Stepwise edits to a three-helix minibinder against a bacterial DUF4440 domain-containing protein

The target is a DUF4440 domain-containing protein from Bacteria; the sequence used may be one domain of it.

Target sequence: MIEEERIREAERARLRALVSADIVTAQRHHAPDFQLITPIGVVLSREQYLGAIAARQLRYLSWEPEEIAVRAYGSAAVIRYRSQLEVIFGGHHVPLSGYWHTDSYEYQDDRWVAVWSQATAVNREFG

Starting minibinder, 85 residues: HHSQAEKDLVHGELLLVLAIATSELEDATDEAGARRALRGARRALRDVRRTAAGYDFSEEFQQGLRDAMEEVRAAMREARRRHVQ

Here is the predicted structure of the unmutated complex.
């Protein structure tokens, strides 16, 4: 299996863990200093992000990536893909919507982990 | 003007920010943790008000934010009582 496909598999596994709220598995897919940057520019640490999922204050109902582009450079990589995802934030349902995702990955402790994740809402067609 | 999809997303993100602030206040176990959570909650309240001002939210969405902000304020009072003075 080529290294790029291992990175794609790591992202798919990361998303499955987040959607299933499997915090133990999700933690293994995120670097200790991981940061999520949300579409409106909120920054969450790994602990804030996974803690919110554990407390069911952030609930992914689905997160379906399209083809995942990978650029790998030794022990670092950047991925980019579009997704459809549906989420409940703080009890508020955000209907299924499209997003672009750009994530940085690093190879740490014999696995690829996400270091930064940034999402941009795709809403240009709706204006 | 902002689409309904953008308003839903922003509203949800603001509610999440407030929920995290409430949880951090509730989870504090000592004075240092409580003081950090109190600083975080003050920033969250300020940032939510500032961001929400840029959107023409429905009364329902505005009420949801007011309720969540009041939960943060109540948690701040309780955290002060338990750990600060």
């Amino acid at each position: 299996m080529i290294e790029e496909e291992r990175i794609r598999e790591a992202e798919r596994a990361r998303l499955r863990a987040l959607v299933s709220a499997d915090i133990v598995t999700a933690q293994r897919h995120h670097a200790p200093d991981f940061q999520l940057i949300t579409p409106i520019g909120v920054v969450l640490s790994r602990e804030q992000y996974l803690g919110a999922i554990a407390a069911r204050q952030l609930r992914y109902l689905s997160w379906e990536p399209e083809e995942i582009a990978v650029r790998a450079y030794g022990s670092a990589a950047v991925i980019r893909y579009r997704s459809q995802l549906e989420v409940i934030f703080g009890g508020h349902h955000v209907p299924l919507s499209g997003y672009w995702h750009t994530d940085s990955y690093e190879y740490q402790d014999d696995r690829w982990v996400a270091v930064w994740s940034q999402a941009t809402a795709v809403n240009r067609e709706f204006g | 003007h902002h689409s309904q999809a953008e308003k839903d997303l922003v509203h949800g993100e603001l509610l999440l920010v407030l929920a995290i602030a409430t949880s951090e206040l509730e989870d504090a176990t000592d004075e240092a943790g409580a003081r950090r959570a109190l600083r975080g909650a003050r920033r969250a309240l300020r940032d939510v008000r500032r961001t929400a001002a840029g959107y023409d939210f429905s009364e329902e969405f505005q009420q949801g934010l007011r309720d969540a902000m009041e939960e943060v304020r109540a948690a701040m009072r309780e955290a002060r009582r338990r750990h600060v003075q």

Every structure and every outcome described here is computed; none comes from a binding measurement.

Step 1 makes two edits in the binder's first helix, L9->V and E13->T. Computed binding goes down, and the starting sequence remains the working design. Before the edits, L9 packs against P39, V94 and Y99 of the target, while E13 hydrogen-bonds to target T38 and lies against T38, I40 and F89. V9 keeps only P39. T13 touches I40 and V42 but has no hydrogen bond to T38. Both new side chains are smaller, which probably leaves this part of the target less well covered, though the pair cannot be separated. Nearby, the binder's D8 also loses its backbone hydrogen bond to H92.

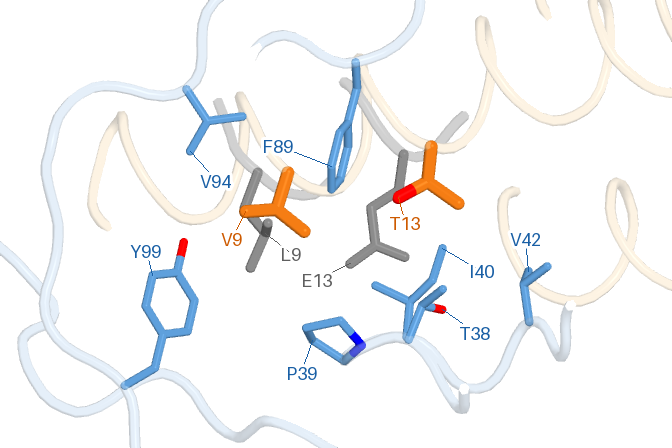
Close-up of L9->V and E13->T with target residues T38, P39, I40, V42, F89, V94 and Y99; the old side chains are gray, the new ones orange and the target's residues blue. These views use one predicted model apiece and draw its polar contacts as dashes; a bond that most other predictions lack is treated as absent in the text.

Step 2 is a single edit further along the same helix, I20->M. The predicted effect is strongly negative, and the edit is dropped. I20 sits against L44 and A52, a small nonpolar patch of the target. M20 still reaches L44 but exchanges A52 for the polar Q48. Methionine is as greasy as isoleucine but longer and more flexible, so a plausible reading is that it fills this patch less neatly. The size of the fall is more than the modest change in contacts would suggest.

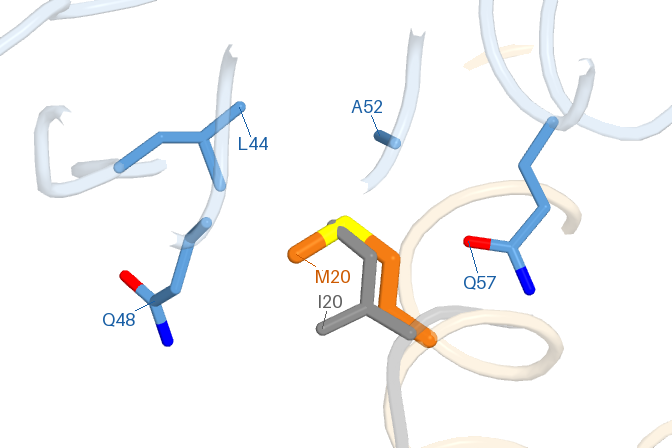
Close-up of I20->M with target residues L44, Q48, A52 and Q57.

Step 3 pairs L9->E with L16->F, both in helix 1. Predicted affinity falls a long way, and the working design is unchanged. E9 lies near the same three target residues as L9 did, P39, V94 and Y99, so what differs there is the character of the side chain: a negative charge now faces a largely nonpolar surface, which is a likely cost. L16 packs on Q57, L58 and F89; F16 keeps all three and adds L44 and A52. Those are residues that I20 uses, and I20 loses its hold on L44. The binder's A19 also lets go of Q57. The share of each edit in the fall is unknown.

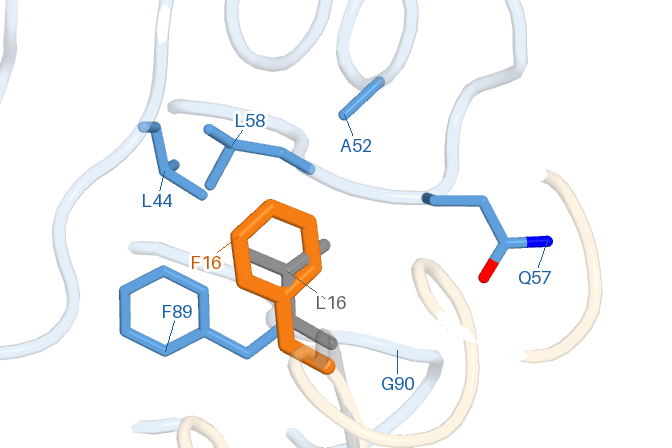
Close-up of L16->F with target residues L44, A52, Q57, L58, F89 and G90.

In step 4 the edit is L15->F, again in helix 1. The design comes out behind in the prediction, so L15 stays. L15 rests on H92 of the target. The larger, aromatic F15 settles into no lasting contact with the target, and the binder's F61, in helix 3, loses its own packing on H92. The likely problem is size: the bulkier ring does not find a place beside H92 and may disturb a neighbor that had one.

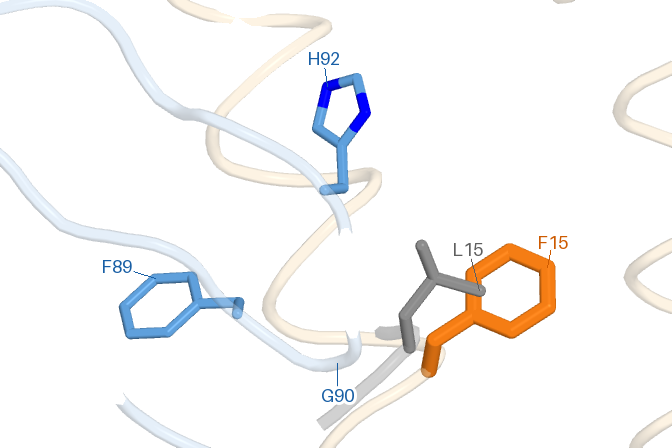
Close-up of L15->F with target residues F89, G90 and H92.

Step 5 turns to that neighbor in helix 3, with F61->L. Computed binding hardly moves, and the edit is not carried forward. F61 packs on H92, and L61 does the same. Losing the aromatic ring while keeping a nonpolar side chain in the same place appears to cost little here.

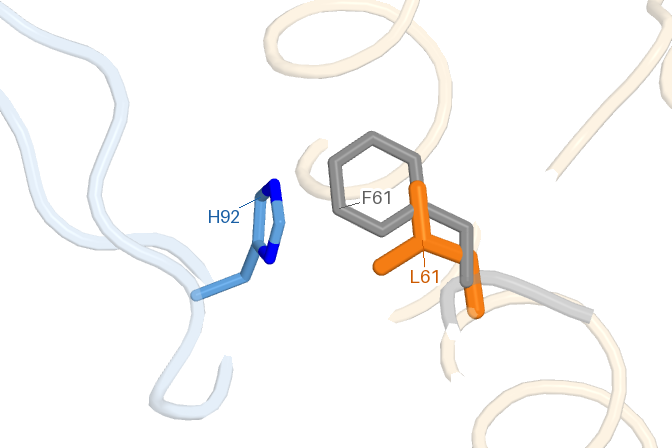
Close-up of F61->L with target residue H92.

Step 6 replaces an acidic residue near the start of helix 1, D8->F. Predicted affinity drops sharply, and D8 is retained. D8 holds H92 twice, through its own backbone and through its side chain, and also lies against P95. F8 makes only slight contact with H92, H93 and V94, and both hydrogen bonds are gone. Phenylalanine's side chain cannot hydrogen-bond as aspartate's does, which probably accounts for part of the loss. Further down the helix, A19 parts from Q57 and I20 from L44, so the damage is not confined to one position.

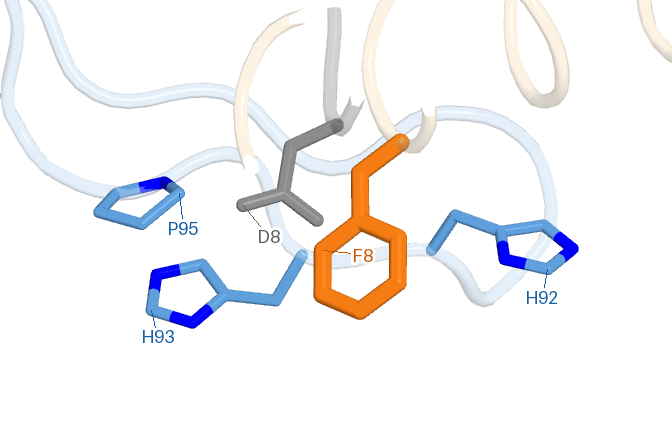
Close-up of D8->F with target residues H92, H93 and P95.

Step 7 edits the one glycine in this stretch of helix 1, G12->I. The predicted effect is negative, and large; the working design keeps its glycine. G12 has no side chain beyond a hydrogen and only brushes F89 and H92. The model does not place I12 with any certainty, so its contacts cannot be read. A reasonable inference is that the helix runs close to the target here and has little room for a branched side chain.

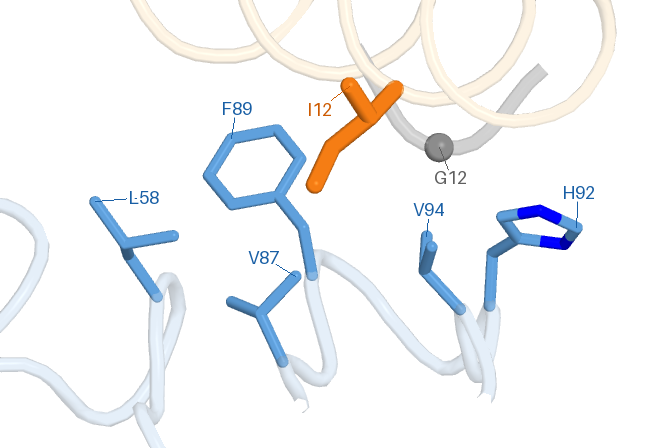
Close-up of G12->I with target residues L58, V87, F89, H92 and V94.

Step 8 returns to position 15 with a smaller, more polar residue, L15->T. The edit comes out behind in the prediction, and L15 is kept once more. Where L15 packs on H92, T15 has only faint contact with G90 and H92. D8 loses its backbone hydrogen bond to H92, A19 its contact with Q57, and I20 its contact with L44. Taken with L15->F, this suggests that position 15 favors a nonpolar side chain of about leucine's size.

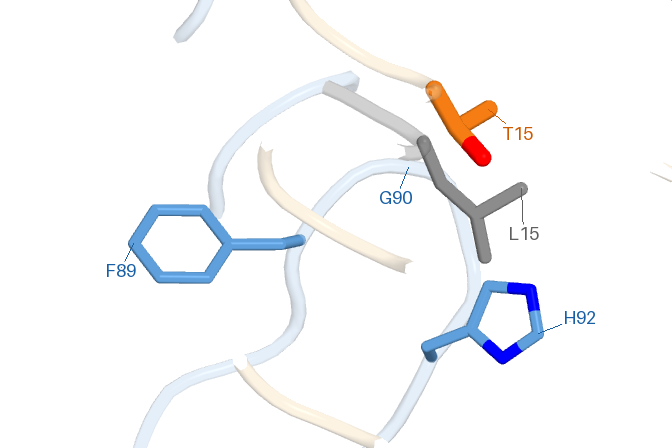
Close-up of L15->T with target residues F89, G90 and H92.

Step 9 moves to helix 2 and reverses a charge, R49->E. Computed binding goes up, and E49 becomes part of the working design. Neither R49 nor E49 has a lasting contact with the target, so the contacts do not explain the gain. An effect of charge acting at longer range is possible, but nothing here shows it.

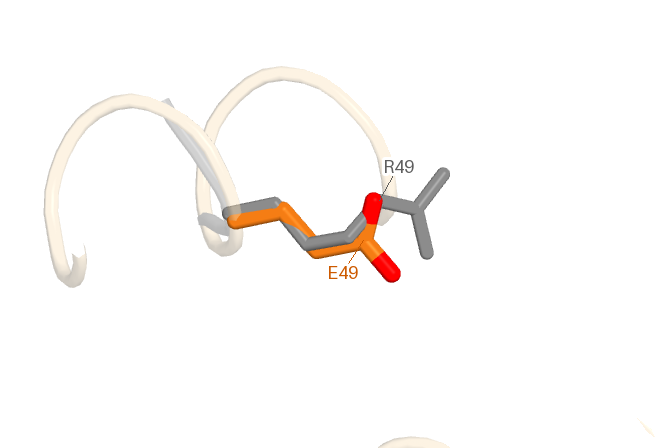
Close-up of R49->E, with no target residue close enough to be drawn.

Step 10 edits the loop ahead of helix 1, S3->V. The prediction shows no real change, and S3 remains. S3 hydrogen-bonds to target N123 and touches E125; V3 does neither. Meanwhile the side chain of E13 picks up a hydrogen bond to the backbone of target I40. The lost contacts at this edge of the interface seem to matter little, or else the gain at E13 offsets them.

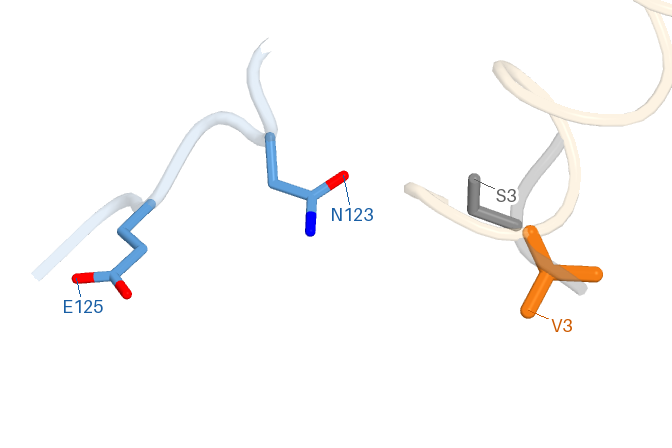
Close-up of S3->V with target residues N123 and E125.

Step 11 tests a large aromatic at position 9, L9->Y. Predicted affinity falls steeply, and the working design keeps L9. There, L9 packs on P39 and V94. Y9 touches more of the target, namely P39, I40, F89 and V94, yet D8 loses both hydrogen bonds to H92 and its packing on P95. The bulk of tyrosine probably displaces its neighbor, and the added contacts do not make up for that.

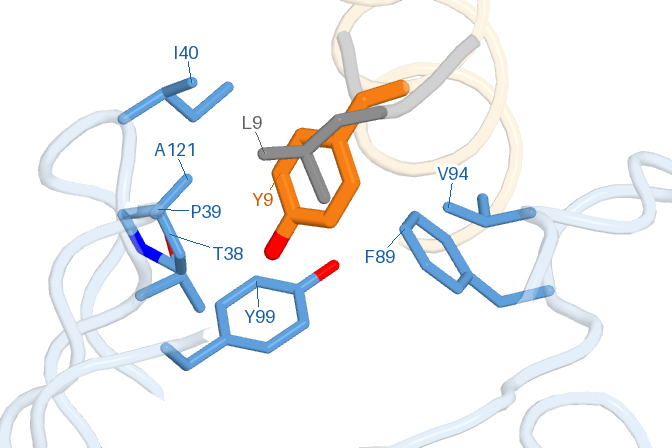
Close-up of L9->Y with target residues T38, P39, I40, F89, V94, Y99 and A121.

Step 12 puts the same residue at position 16, L16->Y. The edit comes out far behind in the prediction and is discarded. L16 packs on Q57, L58 and F89, two of them nonpolar. The model leaves the placement of Y16 uncertain, so no new contacts can be claimed. A larger side chain carrying a polar hydroxyl may simply not suit the space that leucine fills.

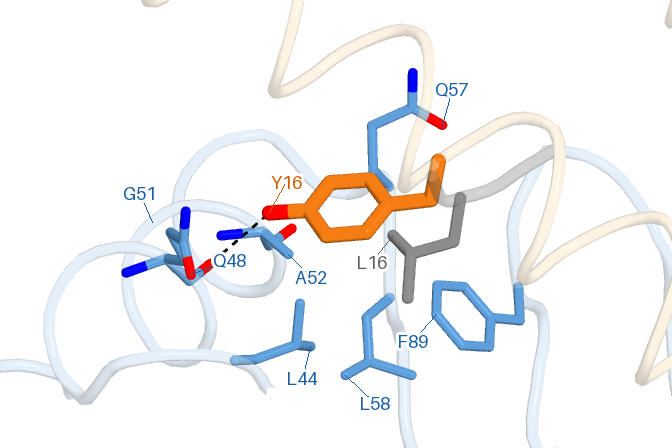
Close-up of L16->Y with target residues L44, Q48, G51, A52, Q57, L58 and F89.

Step 13 revisits position 20 with I20->F. Computed binding goes down by a wide margin, and I20 stays. In the working design it packs on L44, Q48 and A52. F20 has no reliable position in the model. Phenylalanine is bulkier than isoleucine, and methionine is longer; since both fare far worse, the site appears to demand a close match in shape.

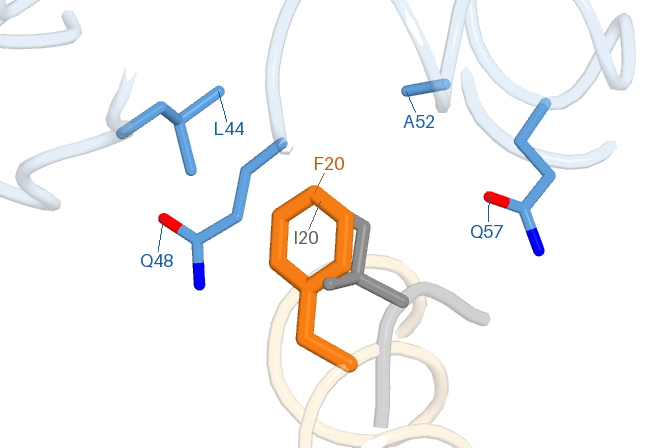
Close-up of I20->F with target residues L44, Q48, A52 and Q57.

Step 14 combines D8->Q with G12->W in helix 1. The predicted effect is heavily negative, and neither edit is carried forward. D8 begins with its two hydrogen bonds to H92 and its packing on P95, and G12 with its light touch on F89 and H92. Neither Q8 nor W12 is placed dependably. Tryptophan is far larger than glycine, so crowding is a likely contributor, but the effect of glutamine alone cannot be judged.

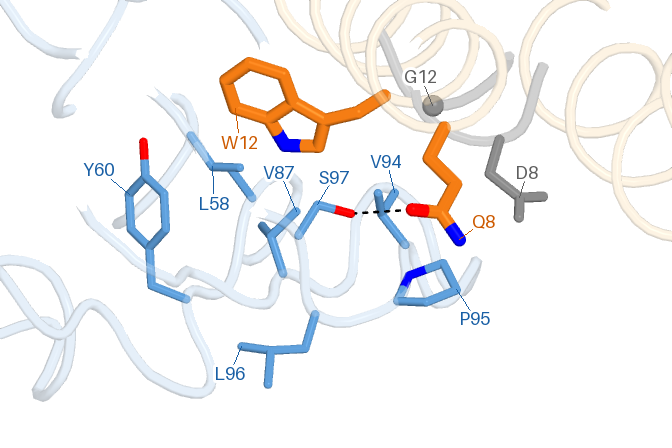
Close-up of D8->Q and G12->W with target residues L58, Y60, V87, V94, P95, L96 and S97.

Step 15 also makes two edits, D47->F in helix 2 and F61->W in helix 3. The pair comes out ahead in the prediction, and both join the working design. D47 has no lasting contact with the target, whereas F47 packs on I40 and V42, so a charged residue gives way to a nonpolar one beside nonpolar neighbors. W61 packs on H92 as F61 did. E13 gains a side-chain hydrogen bond to the backbone of I40 and E24 packs on Q48, while L15 gives up H92. The new contact at position 47 is a plausible source of the gain, but the two edits are not tested apart.

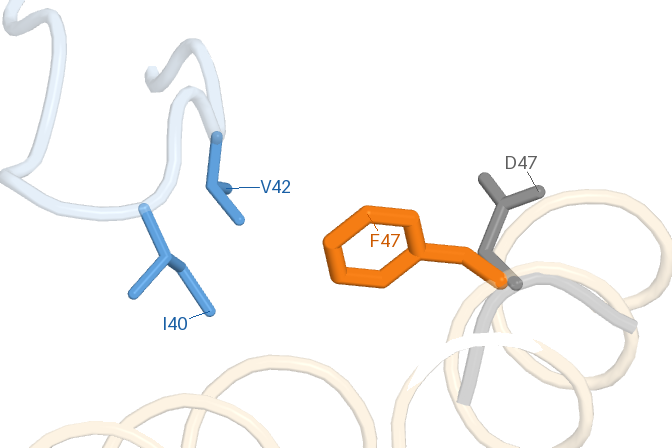
Close-up of D47->F with target residues I40 and V42.

Step 16 enlarges a nonpolar residue in helix 3, V72->L. Predicted affinity stays about level, and V72 is kept. Neither side chain has a steady contact with the target. D8 gains packing on V94, with no visible benefit to the outcome.

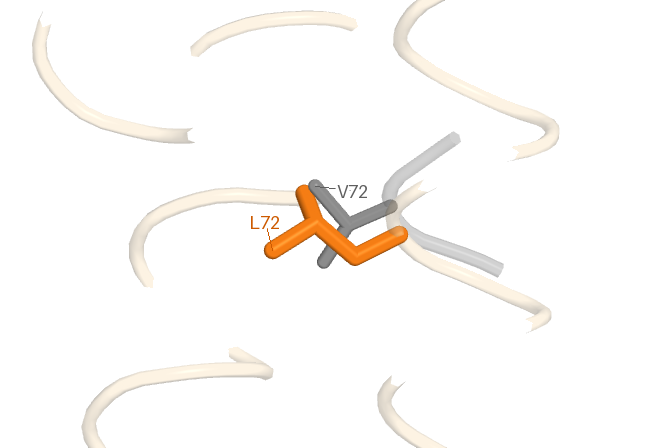
Close-up of V72->L, with no target residue close enough to be drawn.

Step 17 edits helix 1 at H11->F. Computed binding goes up, and F11 enters the working design. H11 both hydrogen-bonds to H92 and packs on it; F11 gives up the hydrogen bond and keeps the packing. The nonpolar aromatic ring is probably a better partner for the histidine's flat ring than the more polar side chain it replaces, enough to outweigh the lost bond.

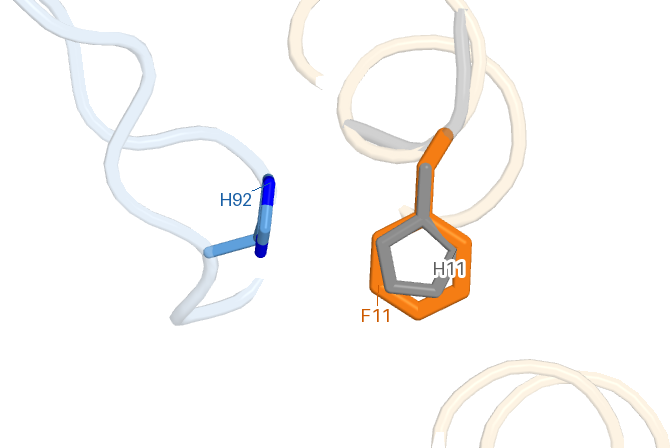
Close-up of H11->F with target residue H92.

The working design after this edit is the best overall. It carries R49->E, D47->F, F61->W and H11->F, and is predicted to bind far better than the starting sequence.

Final minibinder: HHSQAEKDLVFGELLLVLAIATSELEDATDEAGARRALRGARRALRFVERTAAGYDFSEEWQQGLRDAMEEVRAAMREARRRHVQ

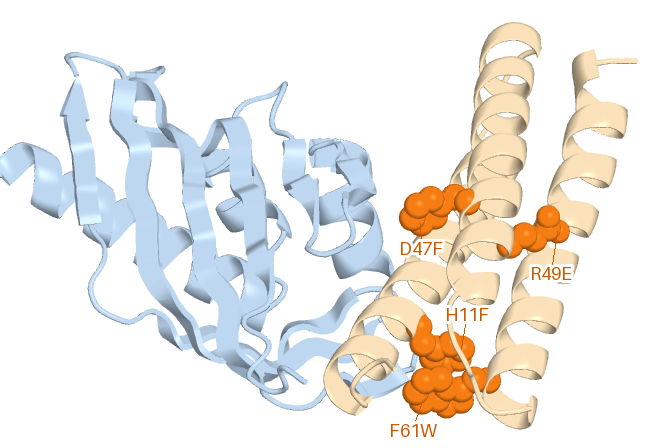
The whole final complex, with the target pale blue, the binder pale orange and the side chains that differ from the start shown as orange spheres.

What this target wants, as far as the predictions go, is a first helix that fits closely. They favor leucine at position 9 against P39 and V94, leucine at 16 against Q57, L58 and F89, and isoleucine at 20 against L44, Q48 and A52. Tyrosine at 9 or 16, and methionine or phenylalanine at 20, are all expected to weaken binding greatly. Valine or glutamate at 9 and phenylalanine at 16 also fare poorly, but only in company with other edits. Position 15 favors leucine over both phenylalanine and threonine, even though its contact shifts from H92 to G90 in the final model. Position 12 is best left as glycine: isoleucine alone does badly, and so does tryptophan alongside a second edit.

Around H92, the predictions favor an acidic D8 that can hydrogen-bond, with nonpolar or aromatic side chains packing nearby. Phenylalanine is favored over histidine at 11, while position 61 tolerates phenylalanine or leucine and accepts tryptophan in a successful pair. E13 is worth keeping for its hydrogen bonds to T38 and to the backbone of I40, although its replacement is tried only together with L9->V. The second of those bonds also appears in designs that do not improve, so it is no guarantee of success.

In helix 2, a nonpolar aromatic at 47 can reach I40 and V42 and probably helps, and glutamate is favored over arginine at 49 for reasons the contacts do not reveal. Above all, the predictions advise against judging an edit by the number of residues it touches: Y9 reaches more of the target than L9 and is still expected to bind far less well.